Antibody Fv variants against a Providencia head-tail connector protein

Target, the Providencia head-tail connector protein: MLSLELIKQQLRLEIDYVGEDDLLMLYSAAALRLIESHTRRVLVQESEANIDPELNLVFSGDVRLAALLIIGHWYANRESVVVGASGTQLPLGFDALLQPYVRYGI

Starting Fv, with heavy and light chains each numbered sequentially: VH: QVQLVQSGAEVKKPGASVKVSCKAFGYTFTDHYLHWVRQAPGQGLEWVGWINPDADVTNYAQKFQGRVTMTRDTSISTAYMELSRLRSDDTAVYYCAREEEIEDLFFTLAYWGQGTMVTVSS VL: DIQMTQSPSSVSASVGDRVTIACRASQSSSIFLNWYQQRPGKAPQLLIYAASKLQSGVPSRFSGSGSGTDFTLTINSLQPEDFATYYCQQYYGSRYTFGGGTKLEIK

The predicted pose of the binder on its target:
């Protein structure tokens, strides 16, 4: 859903720099799962057929920005943050961007 | 001691539906995704989909979209997979498996149920 | 969905041999690749996660390598209990895909 090019632009990395591609893909996957857990929805592309407006979340706009924000946060703090550790603080903008999309239970 | 116990074998006719259950023991049911994986006789593993039991949200492999429904009952720590409009090539062992999230980055299927044989025959 | 190609589909080898099994993905998944062992009549068991990390309790004769699209599982000094079918599995876009499997027969 996120291209490495867009992630590298967010991080101000050169597009042809590939030395951290594995790390950036790990952050990307973790960001998408965090957004799904936070919103209680499954991310889908705009082009997906049969989108469920209650259970799906289209990956565009504010949702994309939230993903880039958390990736940027983790990348900037990569030495002070144990990747995979519970209790890592989220950037303040992350919650604000996602709040309108949170699905509450029945 | 994590344990997943599945419902017993089923025999169905083409066009029918089947609902397989997976009861979880030894952990907080809503803390982990549950996956369904099937295996036709003599064939390989095929991922069917997952459910997030906390959010009641599902994701299905494209092949099964429109025919599979995954649900759960959190009061009895049980997940369900229902497959409709059965065909003979749906004959398989159906496994539930608990997703493990190692170091919050790595997703694996470390704990599996015993499997449920579903036979579709005319 | 991602396509996973696993080769060979079967292999016969002797106790003590070194066996290498390959897995290729149609799209890069970085190191999001797991390996499973399945003995006849049993559920699969996780062997390796993150391409190269051994699951707890897995003997050190098993090793995994690769990143991106090309991955290998190596069994050094094959033992009789290693008779099984081996599957790679990729995680991409919150979805899982298994390879076709490699049946290892020990002669």
């Amino acid at each position: 859903m996120l291209s490495l090019e867009l992630i590298k632009q967010q991080l101000r990395l050169e597009i042809d720099y590939v030395g951290e591609d594995d790390l950036l893909m790990l952050y990307s996957a973790a960001a998408l799962r965090l957004i799904e857990s936070h919103t209680r929805r499954v991310l889908v592309q705009e082009s997906e057929a049969n989108i469920d407006p209650e259970l799906n979340l289209v990956f565009s706009g504010d949702v994309r920005l939230a993903a880039l924000l958390i990736i940027g946060h983790w990348y900037a703090n990569r030495e002070s943050v144990v990747v995979g550790a519970s209790g890592t603080q989220l950037p303040l903008g992350f919650d604000a961007l996602l709040q309108p999309y949170v699905r509450y239970g029945i | 001691q994590v344990q997943l116990v599945q419902s017993g074998a089923e025999v169905k006719k083409p066009g029918a539906s089947v609902k397989v259950s997976c009861k979880a023991f030894g952990y907080t049911f809503t803390d982990h995704y549950l996956h369904w994986v099937r295996q036709a006789p003599g064939q390989g593993l095929e991922w069917v989909g997952w459910i997030n039991p906390d959010a009641d949200v599902t994701n299905y492999a494209q092949k099964f979209q429109g025919r599979v429904t995954m649900t759960r009952d959190t009061s009895i720590s049980t997940a369900y997979m229902e497959l409709s409009r059965l065909r003979s090539d749906d004959t398989a062992v159906y496994y539930c498996a608990r997703e493990e999230e190692i170091e919050d980055l790595f997703f694996t299927l470390a704990y599996w149920g015993q499997g449920t044989m579903v036979t579709v025959s005319s | 969905d991602i396509q996973m190609t696993q080769s060979p589909s079967s292999v016969s080898a002797s106790v003590g041999d070194r066996v290498t099994i390959a897995c290729r993905a149609s799209q890069s998944s970085s190191i999001f690749l797991n390996w499973y062992q399945q003995r006849p009549g049993k559920a699969p068991q996780l062997l390796i996660y993150a391409a190269s990390k051994l699951q707890s309790g897995v003997p050190s004769r098993f090793s995994g390598s690769g990143s991106g699209t090309d991955f290998t599982l190596t069994i050094n000094s094959l033992q009789p209990e290693d008779f099984a079918t081996y599957y790679c599995q990729q995680y991409y876009g919150s979805r899982y895909t298994f390879g076709g499997g490699t049946k290892l027969e020990i002669k």

Every structure and effect reported here was predicted by computation, and none was measured.

1. The first trial put asparagine in place of heavy Ala55 and glutamate in place of heavy Asp104. The starting design, which served as the template, had no reliable placement on the target, so neither residue had assignable contacts. The pair was predicted to be deleterious. The variant could not be placed reliably either, leaving no structural explanation, and the template stayed.

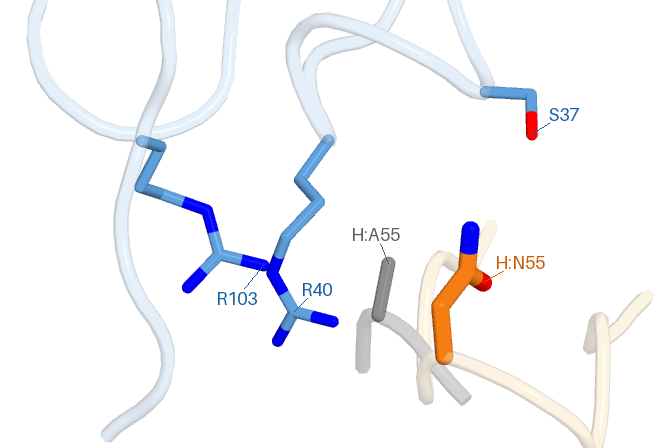
Asparagine in place of heavy Ala55, with the old side chain gray, the new one orange and target Ser37, Arg40 and Arg103 blue. The close-ups each come from a single predicted structure, whose polar contacts are dashed; only those that persist from model to model count as bonds in the text.

2. In CDR-L3, aspartate went in place of light Tyr91 and methionine in place of light Ser94, again with no known partners for the old residues. The calculation disfavored the variant, and both edits were dropped. Its position remained uncertain, so contacts could not explain the result.

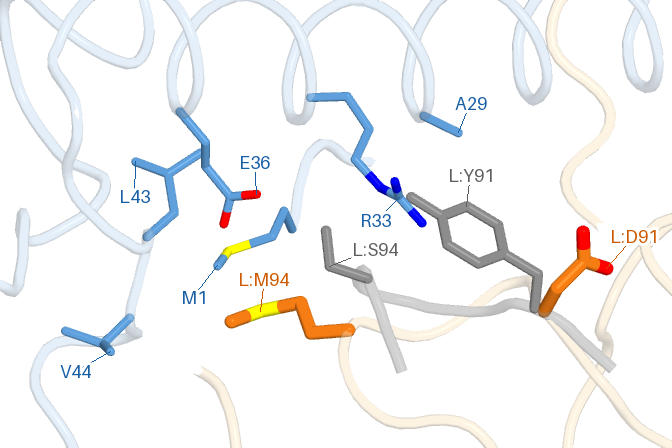
Aspartate in place of light Tyr91 and methionine in place of light Ser94, with target Ala29, Arg33 and Glu36.

3. Isoleucine was tried in place of heavy Phe106, a CDR-H3 residue whose contacts were likewise undefined. The edit was predicted to be beneficial and entered the template. The Fv now had a defined position, with Ile106 just grazing target Leu26. So light a contact hardly explained the gain, though removing the bulky ring may have let the loop settle against the target helix.

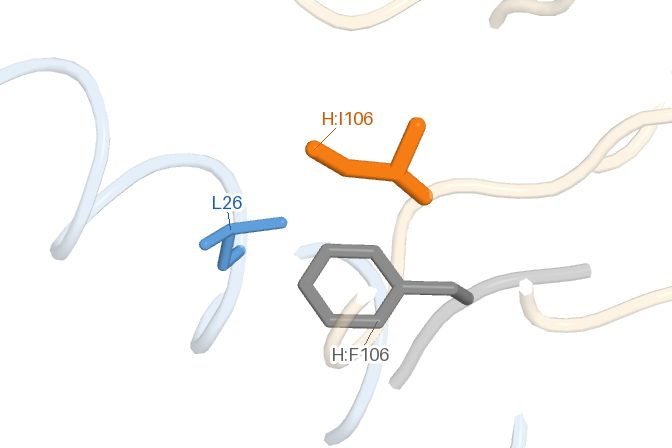
Isoleucine in place of heavy Phe106, with target Leu26.

4. Valine went in place of heavy Asn59, which rested against Val42 on a target strand. The calculation strongly disfavored this CDR-H2 edit, and asparagine stayed. The variant had no dependable position on the target. Although the neighbor was hydrophobic, the site may have needed the polar amide or been unable to fit a side chain branched so near the backbone.

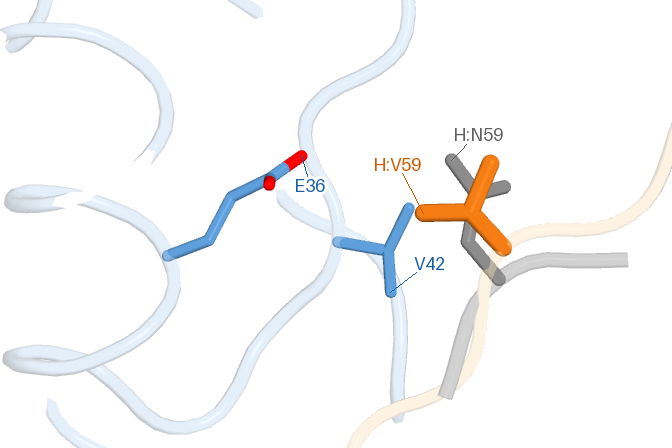
Valine in place of heavy Asn59, with target Glu36 and Val42.

5. Alanine was put in place of heavy Thr58, which only brushed target Val42. This edit was favored and carried forward. Alanine made the same marginal contact, so the interface offered no clear reason, and any benefit may have come through the conformation of CDR-H2.

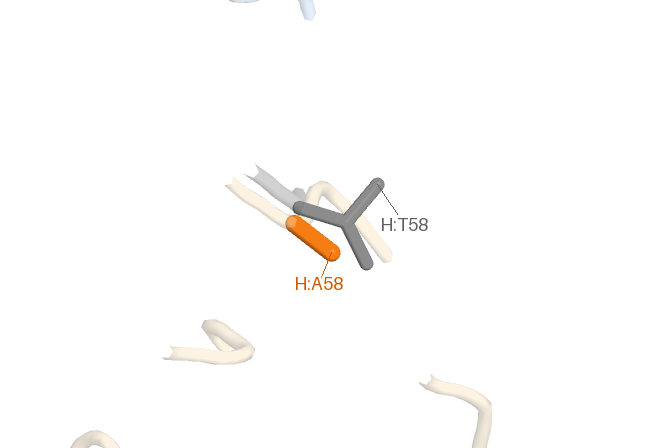
Alanine in place of heavy Thr58, with no target residue near enough to be drawn.

6. This trial put glutamate in place of light Ser29, glycine in place of light Phe32 and phenylalanine in place of light Tyr92. All three old residues lay against target Met25, and Phe32 also covered target Leu26 and Ala29. The set was predicted to be strongly deleterious and was discarded. The Fv could no longer be placed with confidence. Stripping a side chain from that hydrophobic patch was a plausible cause, but the edits were not separated.

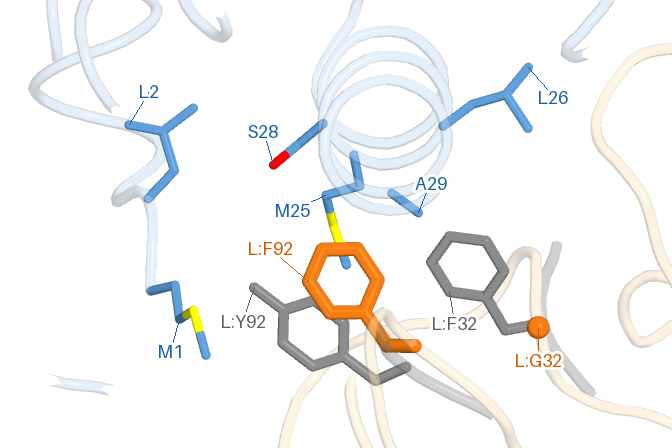
Glycine in place of light Phe32 and phenylalanine in place of light Tyr92, with target Met25, Leu26, Ser28 and Ala29.

7. Asparagine went in place of heavy Asp104, which skimmed target Leu26 and Val83, and arginine in place of light Phe32, which covered target Met25, Leu26 and Ala29. The pair was heavily disfavored, leaving the template unchanged. The Fv sat in a different orientation, with light Arg32 forming a salt bridge to target Glu36 and lying against target Val42, while heavy Asn104 grazed target Ser37 and Arg40. A charged residue probably suited the original nonpolar patch poorly, although the asparagine may also have contributed.

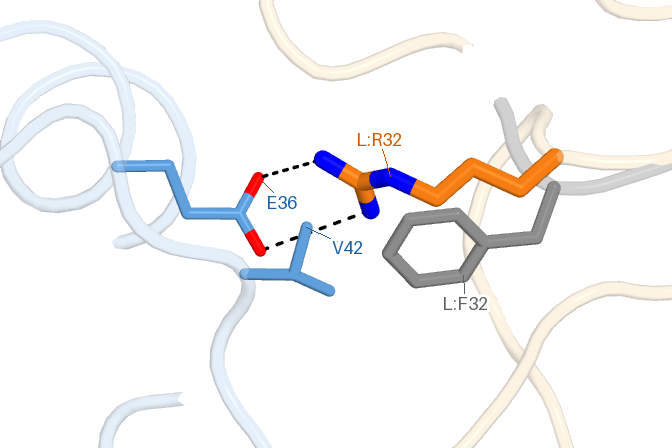
Arginine in place of light Phe32, with target Glu36 and Val42 and the old binder overlaid on the new pose.

8. Glutamate alone was tried in place of heavy Asp104, at the fringe of target Leu26 and Val83. The edit was predicted to be neutral and was not adopted. Glu104 kept only a faint contact with target Leu26, suggesting that the length of this peripheral acidic side chain mattered little.

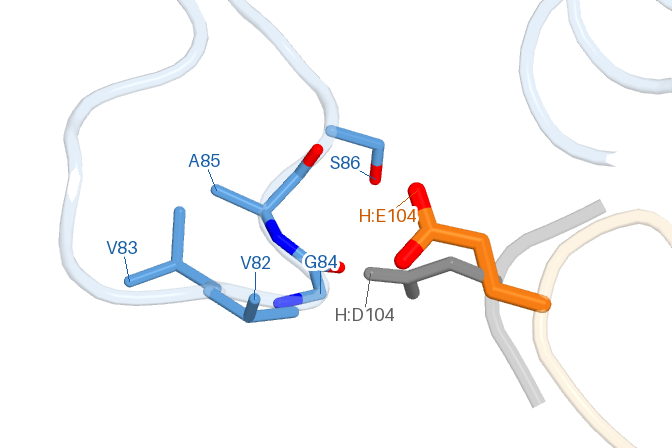
Glutamate in place of heavy Asp104, with the target stretch from Val82 to Ser86.

9. The edits were glutamate in place of heavy Asp56, leucine in place of heavy Asp104 and tyrosine in place of light Phe32. Asp56 had a backbone hydrogen bond to target Arg103, Asp104 brushed target Leu26 and Val83, and Phe32 lay over target Met25, Leu26 and Ala29. The calculation strongly disfavored the combination, and none of it was kept. No trustworthy placement remained to show why. A hydroxyl on the nonpolar patch may have been costly, but either heavy chain edit could also have been responsible.

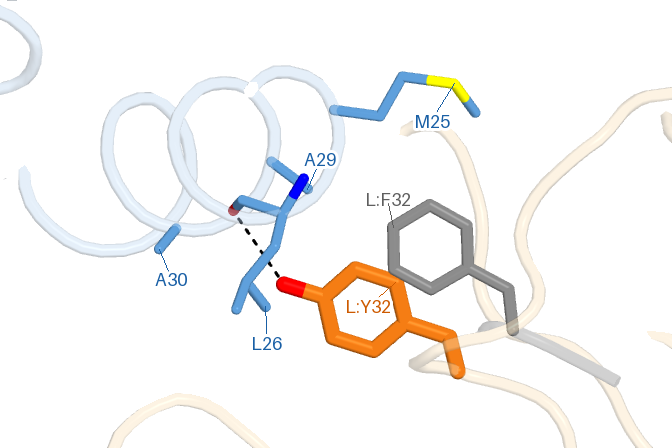
Tyrosine in place of light Phe32, with target Met25, Leu26, Ala29 and Ala30.

10. This trial combined glutamate in place of heavy Asp104, phenylalanine in place of heavy Leu105 and leucine in place of light Phe32. Leu105 sat against target Leu26, Ala30 and Val83, beside the lightly engaged Asp104, while Phe32 covered target Met25, Leu26 and Ala29. The set was predicted to be beneficial and became the template. Phe105 nestled among target Leu26, Tyr27, Ala30 and Trp74, whereas light Leu32 only grazed target Leu26 and Ala29, and heavy Glu104 skimmed target Ser86 and Gly87. Heavy Asp54 gained a salt bridge and a backbone hydrogen bond to target Arg40, and heavy Val57 met target Leu55. Backbone hydrogen bonds from heavy Ala55 to target Arg40 and heavy Asp56 to target Arg103 were lost, as was the packing of heavy Tyr33 against target Arg33. The gain may have reflected this broad rearrangement, and no single edit could be credited.

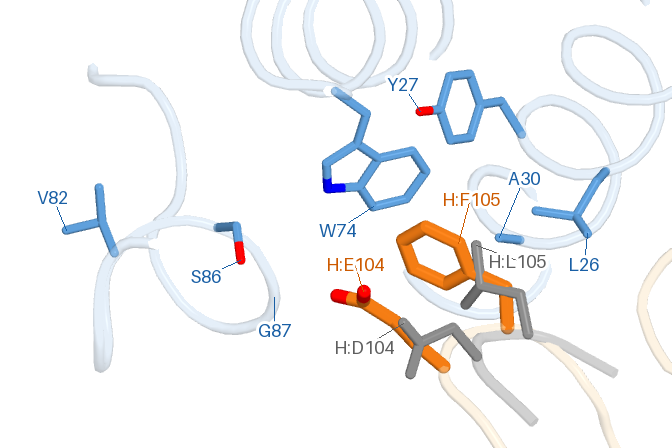
Phenylalanine in place of heavy Leu105 and glutamate in place of heavy Asp104, with target Leu26, Tyr27, Ala30, Trp74, Ser86 and Gly87.

11. Aspartate went in place of heavy Tyr33 and valine in place of light Tyr92. Tyr33 lightly touched target Arg33, Glu36 and Ser37, while Tyr92 lay across target Met25, Ser28, Ala29 and Leu32 and hydrogen-bonded to that serine. Predicted to be strongly deleterious, the pair was dropped. Val92 had no consistent target contact, and Asp33 only brushed target Arg33. Heavy Val57 moved from target Leu55 to Val42, and light Ser30 gained a hydrogen bond to target Asp22. Valine was probably too short to replace the ring, and the new acid formed no compensating salt bridge.

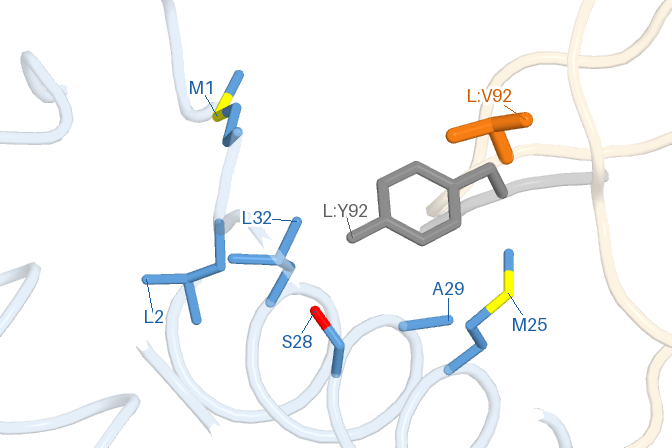
Valine in place of light Tyr92, with target Met25, Ser28, Ala29 and Leu32.

12. The light chain received phenylalanine in place of Ser28, aspartate in place of Leu32 and lysine in place of Ser94. The first had grazed target Met25, the second had grazed target Leu26 and Ala29, and the third had hydrogen-bonded to target Glu36. The variant was disfavored by a wide margin and set aside. The Fv shifted: light Phe28 still only brushed target Met25, Asp32 had no stable partner, and Lys94 lay against target Leu55. Heavy Asp54 and Ala55 lost their hold on target Arg40. A charge beside the hydrophobic patch and the loss of the serine's hydrogen bond could both have contributed.

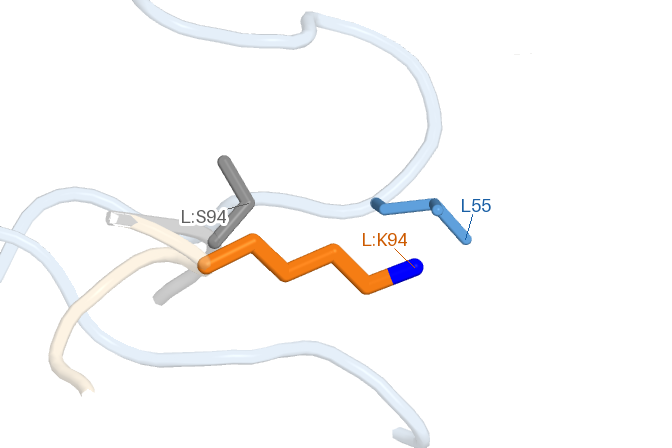
Lysine in place of light Ser94, with target Leu55 and the old binder overlaid on the new pose.

13. Glutamine was put in place of light Tyr92, which spanned target Met25, Ser28, Ala29 and Leu32 and hydrogen-bonded to the serine. The edit was predicted to be deleterious, so tyrosine stayed. Gln92 made no lasting target contact. Heavy Tyr33 settled against target Arg33, light Ser30 gained a hydrogen bond to target Asp22, and heavy Val57 exchanged target Leu55 for Arg41. This isolated edit suggested that a flexible polar side chain could not substitute for a broad ring lying along the helix.

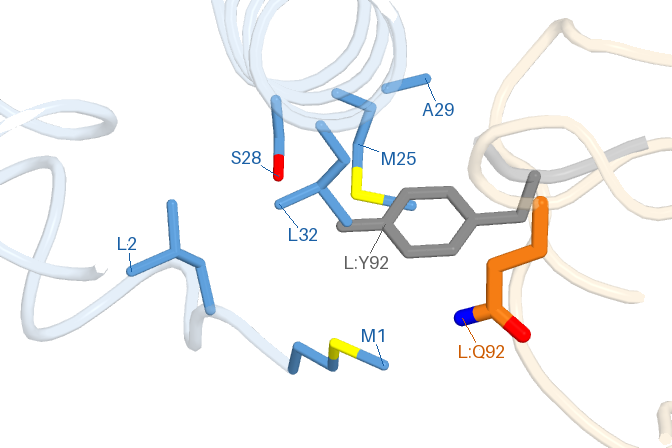
Glutamine in place of light Tyr92, with target Met25, Ser28, Ala29 and Leu32.

14. In CDR-L1, threonine went in place of light Ser28, and proline in place of both light Ser30 and light Leu32. Ser30 lay against target Asp22 and Met25 and hydrogen-bonded to the Asp22 backbone. Light Ser28 skimmed target Met25, and light Leu32 skimmed target Leu26 and Ala29. The calculation disfavored the set, and the template stood. Thr28 had no steady contact, Pro30 kept only target Met25, and Pro32 grazed target Leu26, while heavy Tyr33 and Val57 gained contacts with target Arg33 and Arg41, respectively. Proline cannot donate a hydrogen bond and restricts the backbone, and either property may have mattered.

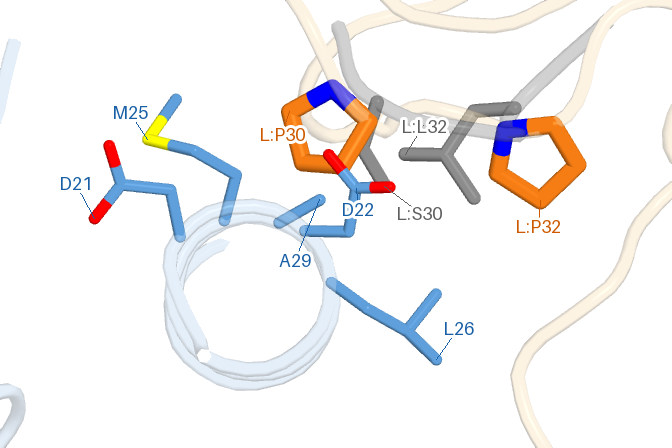
Proline in place of light Ser30 and light Leu32, with target Asp22, Met25, Leu26 and Ala29.

15. Leucine went in place of both heavy Phe105 and light Ile31. Phe105 sat among target Leu26, Tyr27, Ala30 and Trp74, while Ile31 scarcely reached target Asp22 and Leu26. The pair was predicted to be beneficial and joined the template. Leu105 kept the same partners, so those contacts did not require a ring, and Leu31 fitted against target Asp22, Leu23 and Leu26. Heavy Tyr33 and Ile106 closed onto target Arg33 and Leu26, respectively. Light Ser30 gave up its packing against target Asp22 and Met25 but gained a hydrogen bond to Asp22. Leucine branches farther from the backbone than isoleucine, which may have improved the fit at light position 31, although neither edit was tested alone.

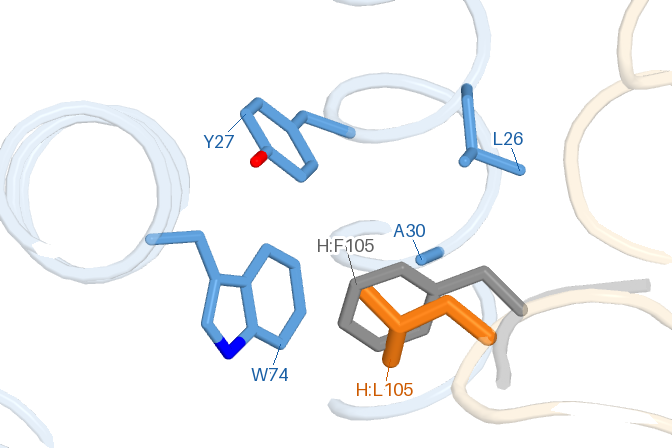
Leucine in place of heavy Phe105, with target Leu26, Tyr27, Ala30 and Trp74.

16. Glutamine was tried in place of heavy Phe107, which lay against target Arg33, together with valine in place of light Leu31, which met target Asp22, Leu23 and Leu26. The pair was disfavored and not retained. Gln107 still reached target Arg33, but Val31 lost target Leu23 and the Fv shifted. Heavy Trp50 moved from target Val42 to Glu36, heavy Ala55 met target Ser37, and heavy Asp56 gained a backbone hydrogen bond to target Arg103. Heavy Asp54 lost its salt bridge and hydrogen bond to target Arg40. The shorter valine, or the loss of an aromatic face against arginine, may have prompted the shift.

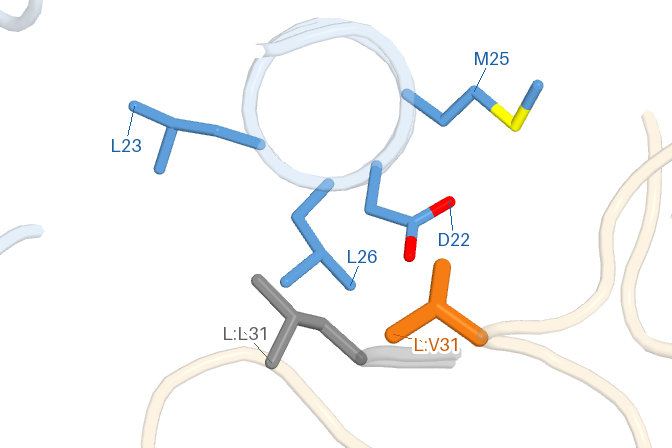
Valine in place of light Leu31, with target Asp22, Leu23, Met25 and Leu26.

The variant from trial 15 ranked highest overall and was strongly favored over the start, with a confidently predicted interface. It carried alanine in place of heavy Thr58, glutamate in place of heavy Asp104, isoleucine in place of heavy Phe106, and leucine in place of both light Ile31 and light Phe32.

Its sequence was: VH: QVQLVQSGAEVKKPGASVKVSCKAFGYTFTDHYLHWVRQAPGQGLEWVGWINPDADVANYAQKFQGRVTMTRDTSISTAYMELSRLRSDDTAVYYCAREEEIEELIFTLAYWGQGTMVTVSS VL: DIQMTQSPSSVSASVGDRVTIACRASQSSSLLLNWYQQRPGKAPQLLIYAASKLQSGVPSRFSGSGSGTDFTLTINSLQPEDFATYYCQQYYGSRYTFGGGTKLEIK

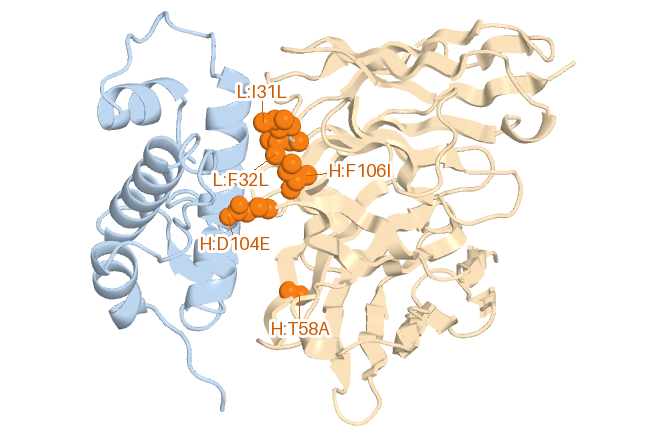
The whole final complex, with the target pale blue, the binder pale orange and side chains that differ from the start as orange spheres.

The predictions favored hydrophobic coverage of the target's helical surface around Leu26. Heavy Leu105 reached target Leu26, Tyr27, Ala30 and Trp74, a site that also accepted phenylalanine. Heavy Ile106, preferred to phenylalanine in a single edit, joined light Leu31 and Leu32 around target Leu26. Light position 92 did best with tyrosine, which lay along the helix and hydrogen-bonded to target Ser28.

Around that core, the favored design matched the target's polar residues: light Ser28 and Ser30 bonded to target Asp22, light Ser94 to target Glu36, and heavy Asp54 to target Arg40. Target Arg33 formed a salt bridge with heavy Glu99 and lay against heavy Tyr33 and Phe107. These pairings came from the modelled structure and were not tested singly. Near target Val42, which heavy Trp50 and Asn59 covered, single edits favored asparagine over valine at heavy position 59 and alanine over threonine at heavy position 58.

The predictions argued most directly against valine at heavy position 59 and glutamine at light position 92. With less certainty, because the edits came in groups, they also argued against charge, glycine, proline or tyrosine at light position 32, a shorter side chain at light position 31, and replacing the hydrogen-bonding light chain serines.